Engineer: The target is a DUF1801 domain-containing protein from Flavobacteriales: MHILHELILKIMPDAQLWFLDGKNNEGKIISNPNIGYGLLNLHYTGGKTKAFYQIGMSANTGGISLYIMGIKDKAYLAQTFARQLGKANVSGYCIHFKSLKDLNMTVLEEIIRFGSGPK

The starting nanobody, numbered sequentially along its chain, is: QVKLEESGGGLVQAGGSLRLSCAASERSLAKKPMAWFRQAPGAEREFVAVIQWYDGNTYYADSVKGRFTISRDNAKVTVYLQMNNLKREDTAVYFCAVAKYDFFNDDEDDYEYWGQGTQVTVSS

In silico complex, binder last:
């Protein structure tokens, strides 16, 4: 977590930080805590919008999840990066891995740069 | 192609029990949160329960807490909903769903794959 946090801040030094405790408006825990970086607007059906982070991360018992928000083509992340990234599970908006040592760090940096920009 | 198939719905008398199942077609979904939502006639779809994969935590809507139990079989990529002490207000189409992300999972807008639904009808 610490090494990944510093890498994201190196790429996104002026990013807004989010510290989400995983609770809903009623105070119930509905997800793991997560740290977010940057700001974008998510657009939903019916014209609903939500301000949220561009990149997020969370720790869990299986490892670390890295979220790349705002992707228009949910096949893009896997098609573009999965074969080069190393030992990770790459899906539409999420990269899950056990250890940074399992990853190609150059490819991980490319993913973070992709997530920090327009998509 | 991702496919979610619910089963186990039906007609049951109030106070009875049903067990719903939902099988996912892709093993890649085994590590995603899975949830149940329901929609009564003329109502909006509402959250029922979710189970997190990595730490096994479960969350329930207040209306079903203590009566319903969500569980999963990670080897089969299957989620279950055990529904006990059913009430007339539990009558609905029940949908299985897989989350986009593993946070804030009681909002249906954060779910990307959905089953066709299975009818549960509770008669008095």
């Amino acid at each position: 977590m610490h090494i990944l946090h510093e890498l994201i801040l190196k790429i996104m030094p002026d990013a807004q930080l989010w510290f989400l405790d995983g609770k809903n408006n009623e105070g119930k825990i509905i997800s793991n805590p997560n740290i977010g970086y940057g700001l974008l607007n998510l657009h939903y059906t019916g014209g609903k919008t939500k301000a949220f982070y561009q990149i997020g991360m969370s720790a869990n018992t299986g490892g670390i999840s890295l979220y790349i928000m705002g992707i228009k083509d949910k096949a893009y992340l896997a098609q573009t990066f999965a074969r080069q990234l190393g030992k990770a599970n790459v899906s539409g908006y999420c990269i899950h891995f056990k250890s940074l040592k399992d990853l190609n760090m150059t490819v991980l940096e490319e993913i973070i740069r992709f997530g920090s920009g327009p998509k | 192609q991702v496919k979610l198939e619910e089963s186990g719905g039906g007609l049951v008398q109030a106070g009875g029990s049903l067990r719903l199942s939902c099988a996912a077609s892709e093993r890649s979904l085994a590590k995603k949160p899975m949830a149940w939502f329901r929609q009564a006639p003329g109502a909006e779809r509402e959250f029922v329960a979710v189970i997190q994969w990595y730490d096994g935590n479960t969350y329930y809507a207040d209306s079903v807490k203590g009566r319903f139990t969500i569980s999963r079989d990670n080897a089969k990529v299957t989620v279950y909903l055990q529904m006990n002490n059913l009430k007339r207000e539990d009558t609905a189409v029940y949908f299985c769903a897989v989350a986009k992300y593993d946070f804030f999972n009681d909002d249906e807008d954060d779910y990307e794959y959905w089953g066709q639904g299975t009818q549960v009808t509770v008669s008095s």

Analyst: All structures and binding effects here are predictions, not measurements.

Engineer: Which binds more tightly, the D55M+F103W mutant or the starting design?

Analyst: The starting design, by a wide predicted margin. Its Phe103, in CDR3, rests against target Phe52, Tyr67 and Met69, while its Asp55, in CDR2, grazes target Asn32 and Thr61. The mutant cannot be placed reliably. Tryptophan may crowd that hydrophobic patch, but either change could be responsible.

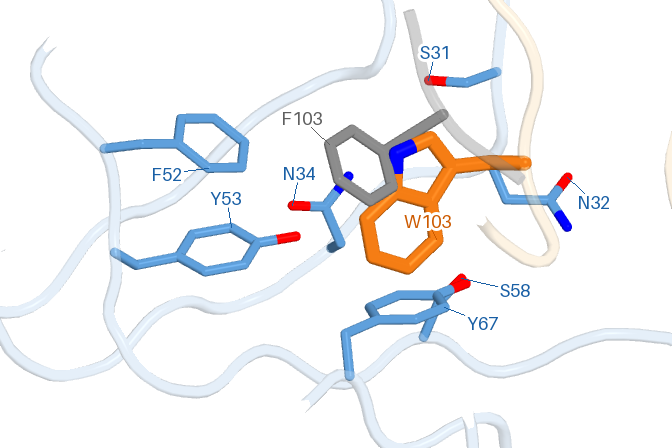
F103W overlaid on the earlier pose, with the old side chain gray, the new one orange, and target residues including Phe52 and Tyr67 blue. Throughout, dashed lines are the polar contacts of just the one model drawn; the text goes by what most predictions agree on, which may be fewer bonds.

Engineer: Imagine a version differing only by D102L+F104Y. How would its affinity compare?

Analyst: Far lower, as modelled. In the incumbent's CDR3, Asp102 hydrogen-bonds to target Tyr67, and Phe104 lies against target Ile30 and Phe52. Leucine cannot make that bond, and tyrosine adds a hydroxyl beside nonpolar residues. No dependable pose emerges, and the two effects cannot be separated.

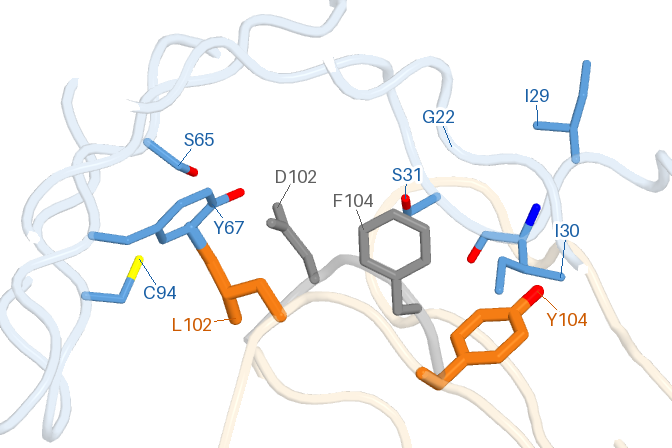
D102L+F104Y near target Ile30, Tyr67 and Cys94.

Engineer: After Y54N, does the nanobody bind more or less avidly?

Analyst: Less avidly, the prediction suggests. Binder Tyr54 in CDR2 contacts target Asn60, Gly62 and His96, hydrogen-bonding to His96 and, through its own backbone, to Thr61. The mutant's placement is uncertain, but asparagine is probably too small to cover the same surface.

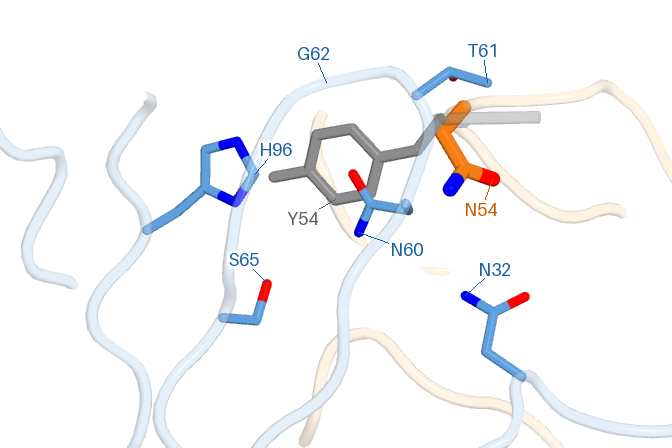
Y54N near target Asn60, Thr61 and His96.

Engineer: What is the binding consequence of D109N?

Analyst: Predicted binding is essentially unaltered, so the incumbent stays. Binder Asp109 in CDR3 sits against target Tyr44 and forms a salt bridge with Lys48. Asparagine keeps the packing but loses the bridge, and binder Asp107 also loses its bridge to that lysine. New contacts, from binder Asp102 to target Cys94 and binder Phe104 to target Ser31, may compensate.

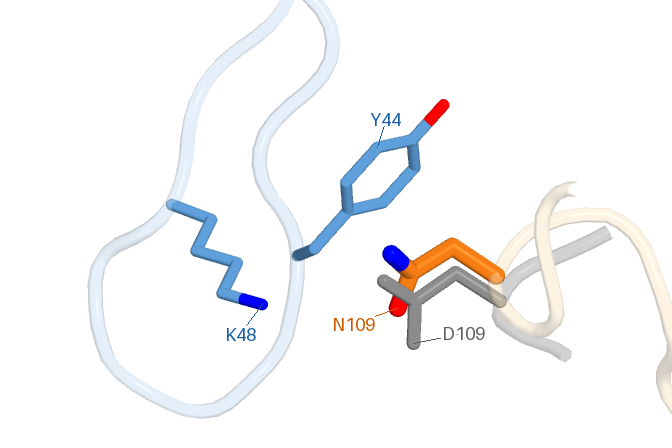
D109N beside target Tyr44 and Lys48.

Engineer: Which direction does affinity move with D55L?

Analyst: Downward, in the prediction. Binder Asp55 only brushes target Asn32 and Thr61, and the mutant has no reliable pose, so contacts do not explain the drop. A hydrophobic side chain may suit this polar edge poorly.

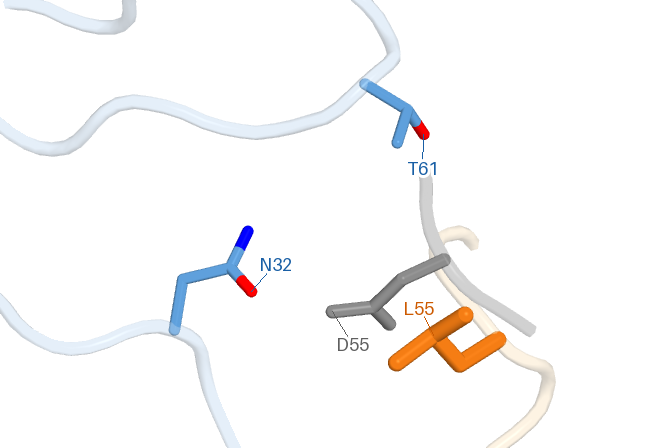
D55L beside target Asn32 and Thr61.

Engineer: Compare F104M with the incumbent: which binds more tightly?

Analyst: F104M is predicted to, and it becomes the incumbent. Methionine only skims target Ile30 and Ser31, where the ring pressed on Ile30 and Phe52. However, binder Asp102 gains contact with target Cys94, and binder Asp106 with target Asn24 and Ile30, although binder Tyr54 loses its backbone bond. Removing the rigid ring may let CDR3 settle closer.

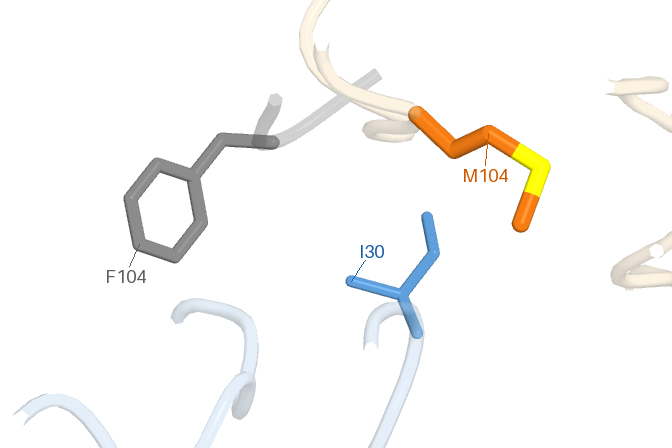
F104M beside target Ile30, with the earlier binder overlaid on the mutant's pose.

Engineer: Suppose only F103I+N105L is added. How would affinity compare?

Analyst: Expected affinity is lower. Binder Ile103 keeps target Tyr67 but loses Phe52 and Met69, while binder residue 105 still hardly reaches target Ile30. The salt bridge from framework Asp62 to target Lys28 also goes. The shorter, beta-branched isoleucine may underfill the patch, though its effect is not isolated.

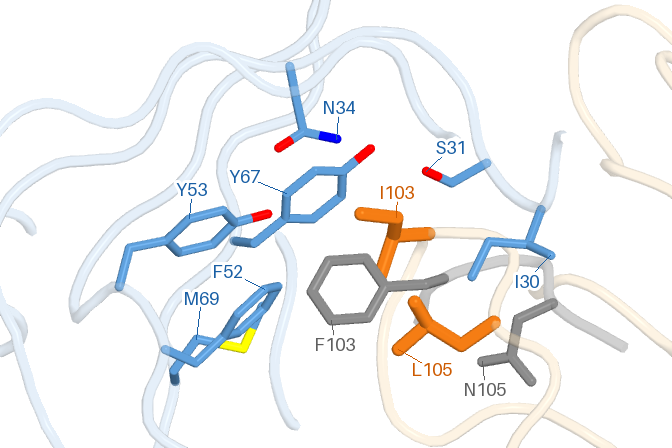
F103I+N105L near target Ile30, Phe52, Tyr67 and Met69.

Engineer: Is binding more or less avid after E112W?

Analyst: Much less avid, by prediction. Binder Glu112 in CDR3 forms a salt bridge with target Lys74. Bulky, neutral tryptophan cannot replace that pairing, which may be why the mutant finds no convincing pose.

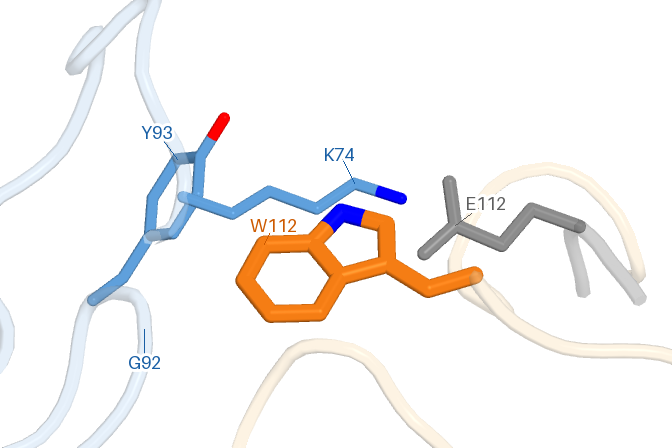
E112W near target Lys74, Gly92 and Tyr93.

Engineer: Summarise what Y54A+Y59H does to binding.

Analyst: Computed binding is greatly reduced. In the incumbent's CDR2, Tyr54 now hydrogen-bonds to target Ser65 and Tyr67 and leans on His96, while Tyr59 meets target Ile30. The mutant's position is unresolved. Alanine removes both ring and hydroxyl, consistent with the Y54N loss, but the smaller, more polar histidine may contribute.

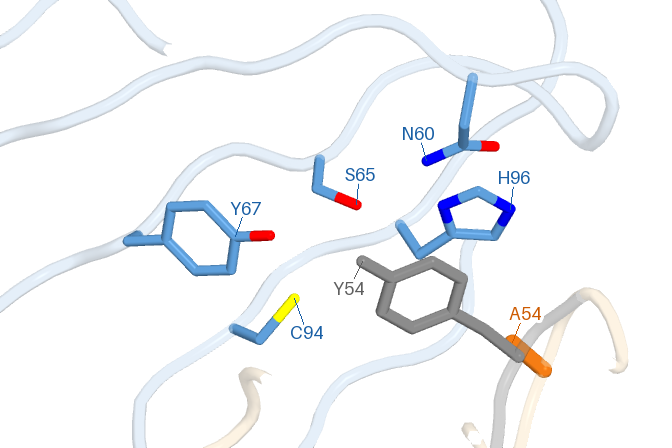
Y54A overlaid on the earlier pose, near target Ser65, Tyr67 and His96.

Engineer: Which way does K100R move affinity?

Analyst: Upward, as modelled, so it is carried forward. Binder Lys100 in CDR3 hydrogen-bonds to the backbone of target His43, whereas arginine lies against target Tyr44, plausibly because its flat guanidinium group suits an aromatic surface. Binder Tyr54 also gains contact with target Asn89, and binder Tyr59 with target Ser31 and the Asn32 backbone.

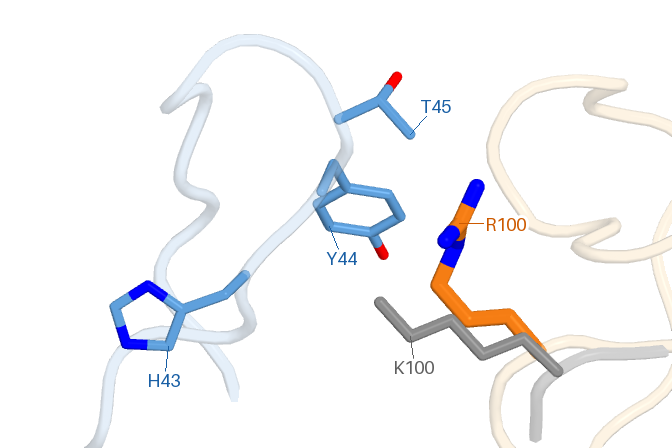
K100R near target His43, Tyr44 and Thr45.

Engineer: Between D109E+D110E and the incumbent, which binds more tightly?

Analyst: The mutant, according to the prediction, and it becomes the incumbent. Binder Glu109 keeps the bridge to target Lys48 but leaves Tyr44. Binder Glu110 retains the hydrogen bond and packing with target Tyr44 and adds a bridge to Lys50. Elsewhere, binder Trp53 gains target Cys94, while the CDR2 contacts that came with K100R disappear. Longer acids may reach the lysines more easily, but the credit belongs to the pair.

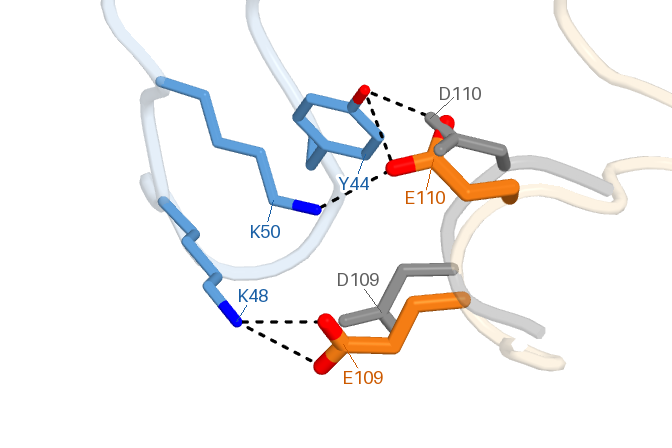
D109E+D110E beside target Tyr44, Lys48 and Lys50.

Engineer: Picture that design with M104L+N105S. How would its affinity compare?

Analyst: It is predicted to be lower. Binder Met104 now rests on target Ile30, which leucine merely brushes, and binder Trp53 loses target Cys94. Binder residue 105 remains marginal as serine. Looser packing may explain the loss, without singling out either change.

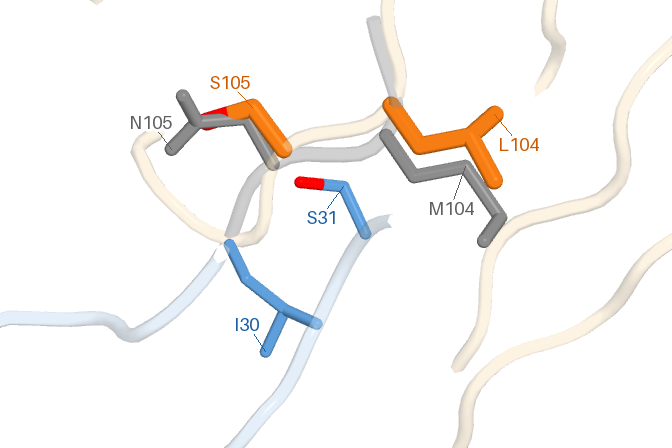
M104L+N105S beside target Ile30 and Ser31.

Engineer: Does K32E make binding more or less avid?

Analyst: Apparently neither, in the model, so Lys32 stays. Glutamate removes a like-charge approach between this CDR1 residue and target Lys74, but makes only glancing contact. The backbones of binder Ala99 and Arg100 gain hydrogen bonds to that lysine, while binder Asp102 loses packing on target Tyr67. These shifts may cancel.

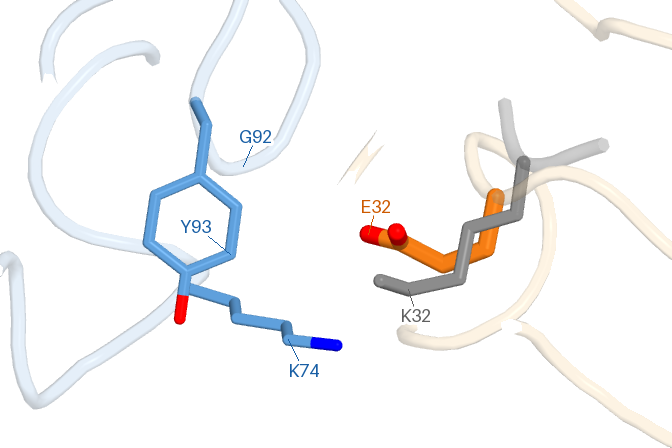
K32E near target Lys74, Gly92 and Tyr93.

Engineer: What does F103L+N105S mean for binding?

Analyst: Computed binding is about the same, and the incumbent stands. Binder Leu103 holds target Phe52 and Tyr67 but loses Met69. Binder Asp102 loses contacts with target Tyr67 and Cys94, perhaps offset as binder Phe47 reaches target Ile30 and binder Tyr59 reaches target Ser31 and Asn32.

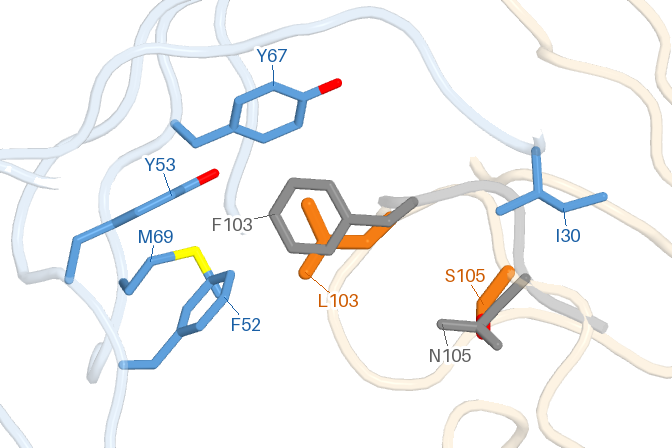
F103L+N105S near target Ile30, Phe52, Tyr67 and Met69.

Engineer: Where does affinity go with M104L alone?

Analyst: Predicted affinity stays put, and Met104 is kept. Leucine, similarly sized and nonpolar, rests on target Ile30 as methionine does. Since N105S is tolerated alongside F103L, the M104L+N105S loss may arise from that particular combination.

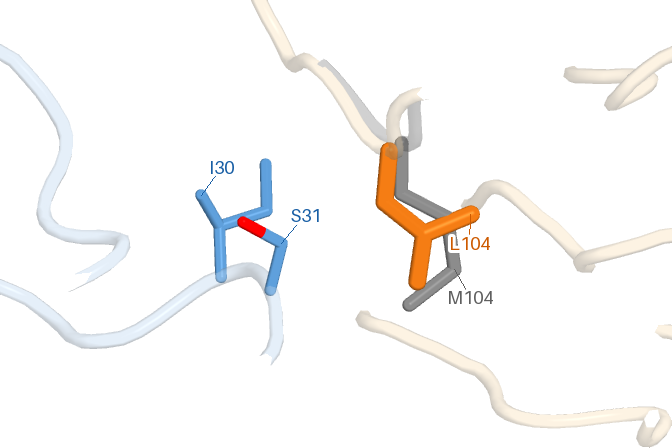
M104L beside target Ile30 and Ser31.

Engineer: Which binds more tightly, F103L alone or the incumbent?

Analyst: Neither; they are modelled as equivalent, so Phe103 remains. Leucine again keeps target Phe52 and Tyr67 without Met69, and binder Phe47 and Tyr59 make the same gains. An aromatic ring therefore seems dispensable here. Reaching target Phe52, which isoleucine misses in its double mutant, may matter more.

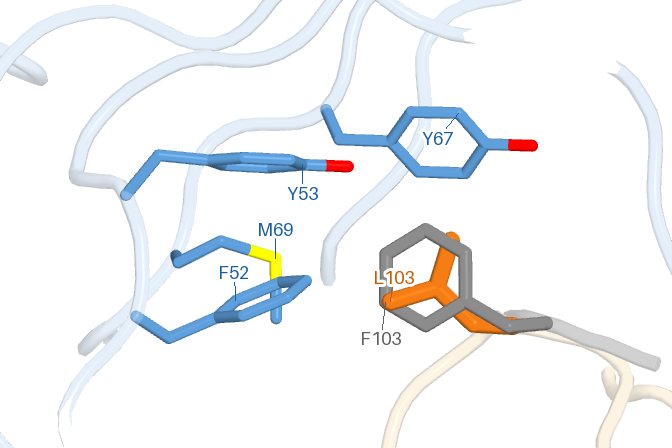
F103L near target Phe52, Tyr67 and Met69.

Engineer: If the only difference is D102G+M104L, how would affinity compare?

Analyst: Expected affinity falls below the incumbent's. Binder Asp102 lies against target Tyr67 and Cys94 and hydrogen-bonds to Ser91 and the Cys94 backbone. Glycine keeps only a faint touch on Tyr67, and binder Leu104 just grazes target Ile30 and Ser31. Because M104L alone is neutral, D102G is the likelier cause, though the changes may interact.

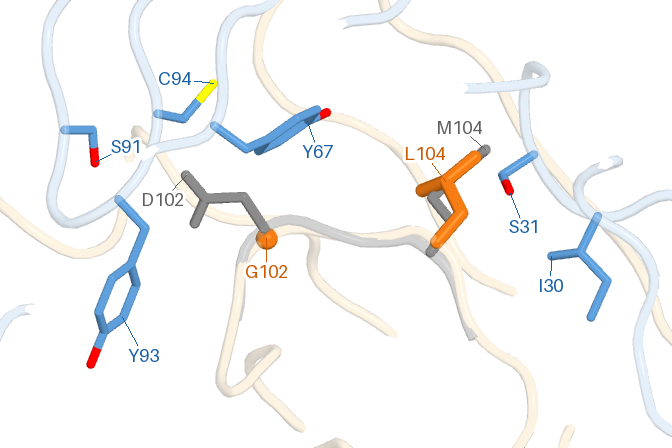
D102G+M104L near target Ile30, Tyr67, Ser91 and Cys94.

Engineer: Which design is best overall?

Analyst: The one carrying K100R+F104M+D109E+D110E: QVKLEESGGGLVQAGGSLRLSCAASERSLAKKPMAWFRQAPGAEREFVAVIQWYDGNTYYADSVKGRFTISRDNAKVTVYLQMNNLKREDTAVYFCAVARYDFMNDDEEEYEYWGQGTQVTVSS

It is predicted to bind far better than the starting design, with moderate confidence in the modelled interface.

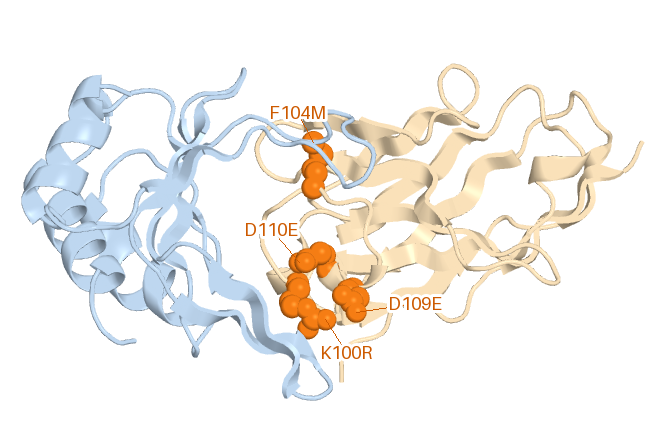
The whole final complex, with the target pale blue, the binder pale orange and the changed side chains as orange spheres.

Engineer: What does this target want from a binder?

Analyst: The predictions favor an interface carried by CDR3 and supported by CDR2. Binder position 103 suits phenylalanine or leucine against target Phe52 and Tyr67, while 104 suits methionine or leucine beside target Ile30. Binder Tyr101 covers target Leu42, Tyr44, Met69 and Tyr93, though no mutant tests it.

Around that hydrophobic centre, they favor binder Tyr54 against target His96, binder Asp102 bonding to target Ser91 and Cys94, and binder Arg100 on target Tyr44. Glutamates at binder 109, 110 and 112 pair with target Lys48, Lys50 and Lys74, although the charge at 109 looks dispensable in the starting design.

They disfavor shrinking binder Tyr54, leucine at 55 and tryptophan at 112. Replacing binder Asp102, or putting tryptophan or isoleucine at 103, also looks unfavorable, but that evidence comes only from paired changes.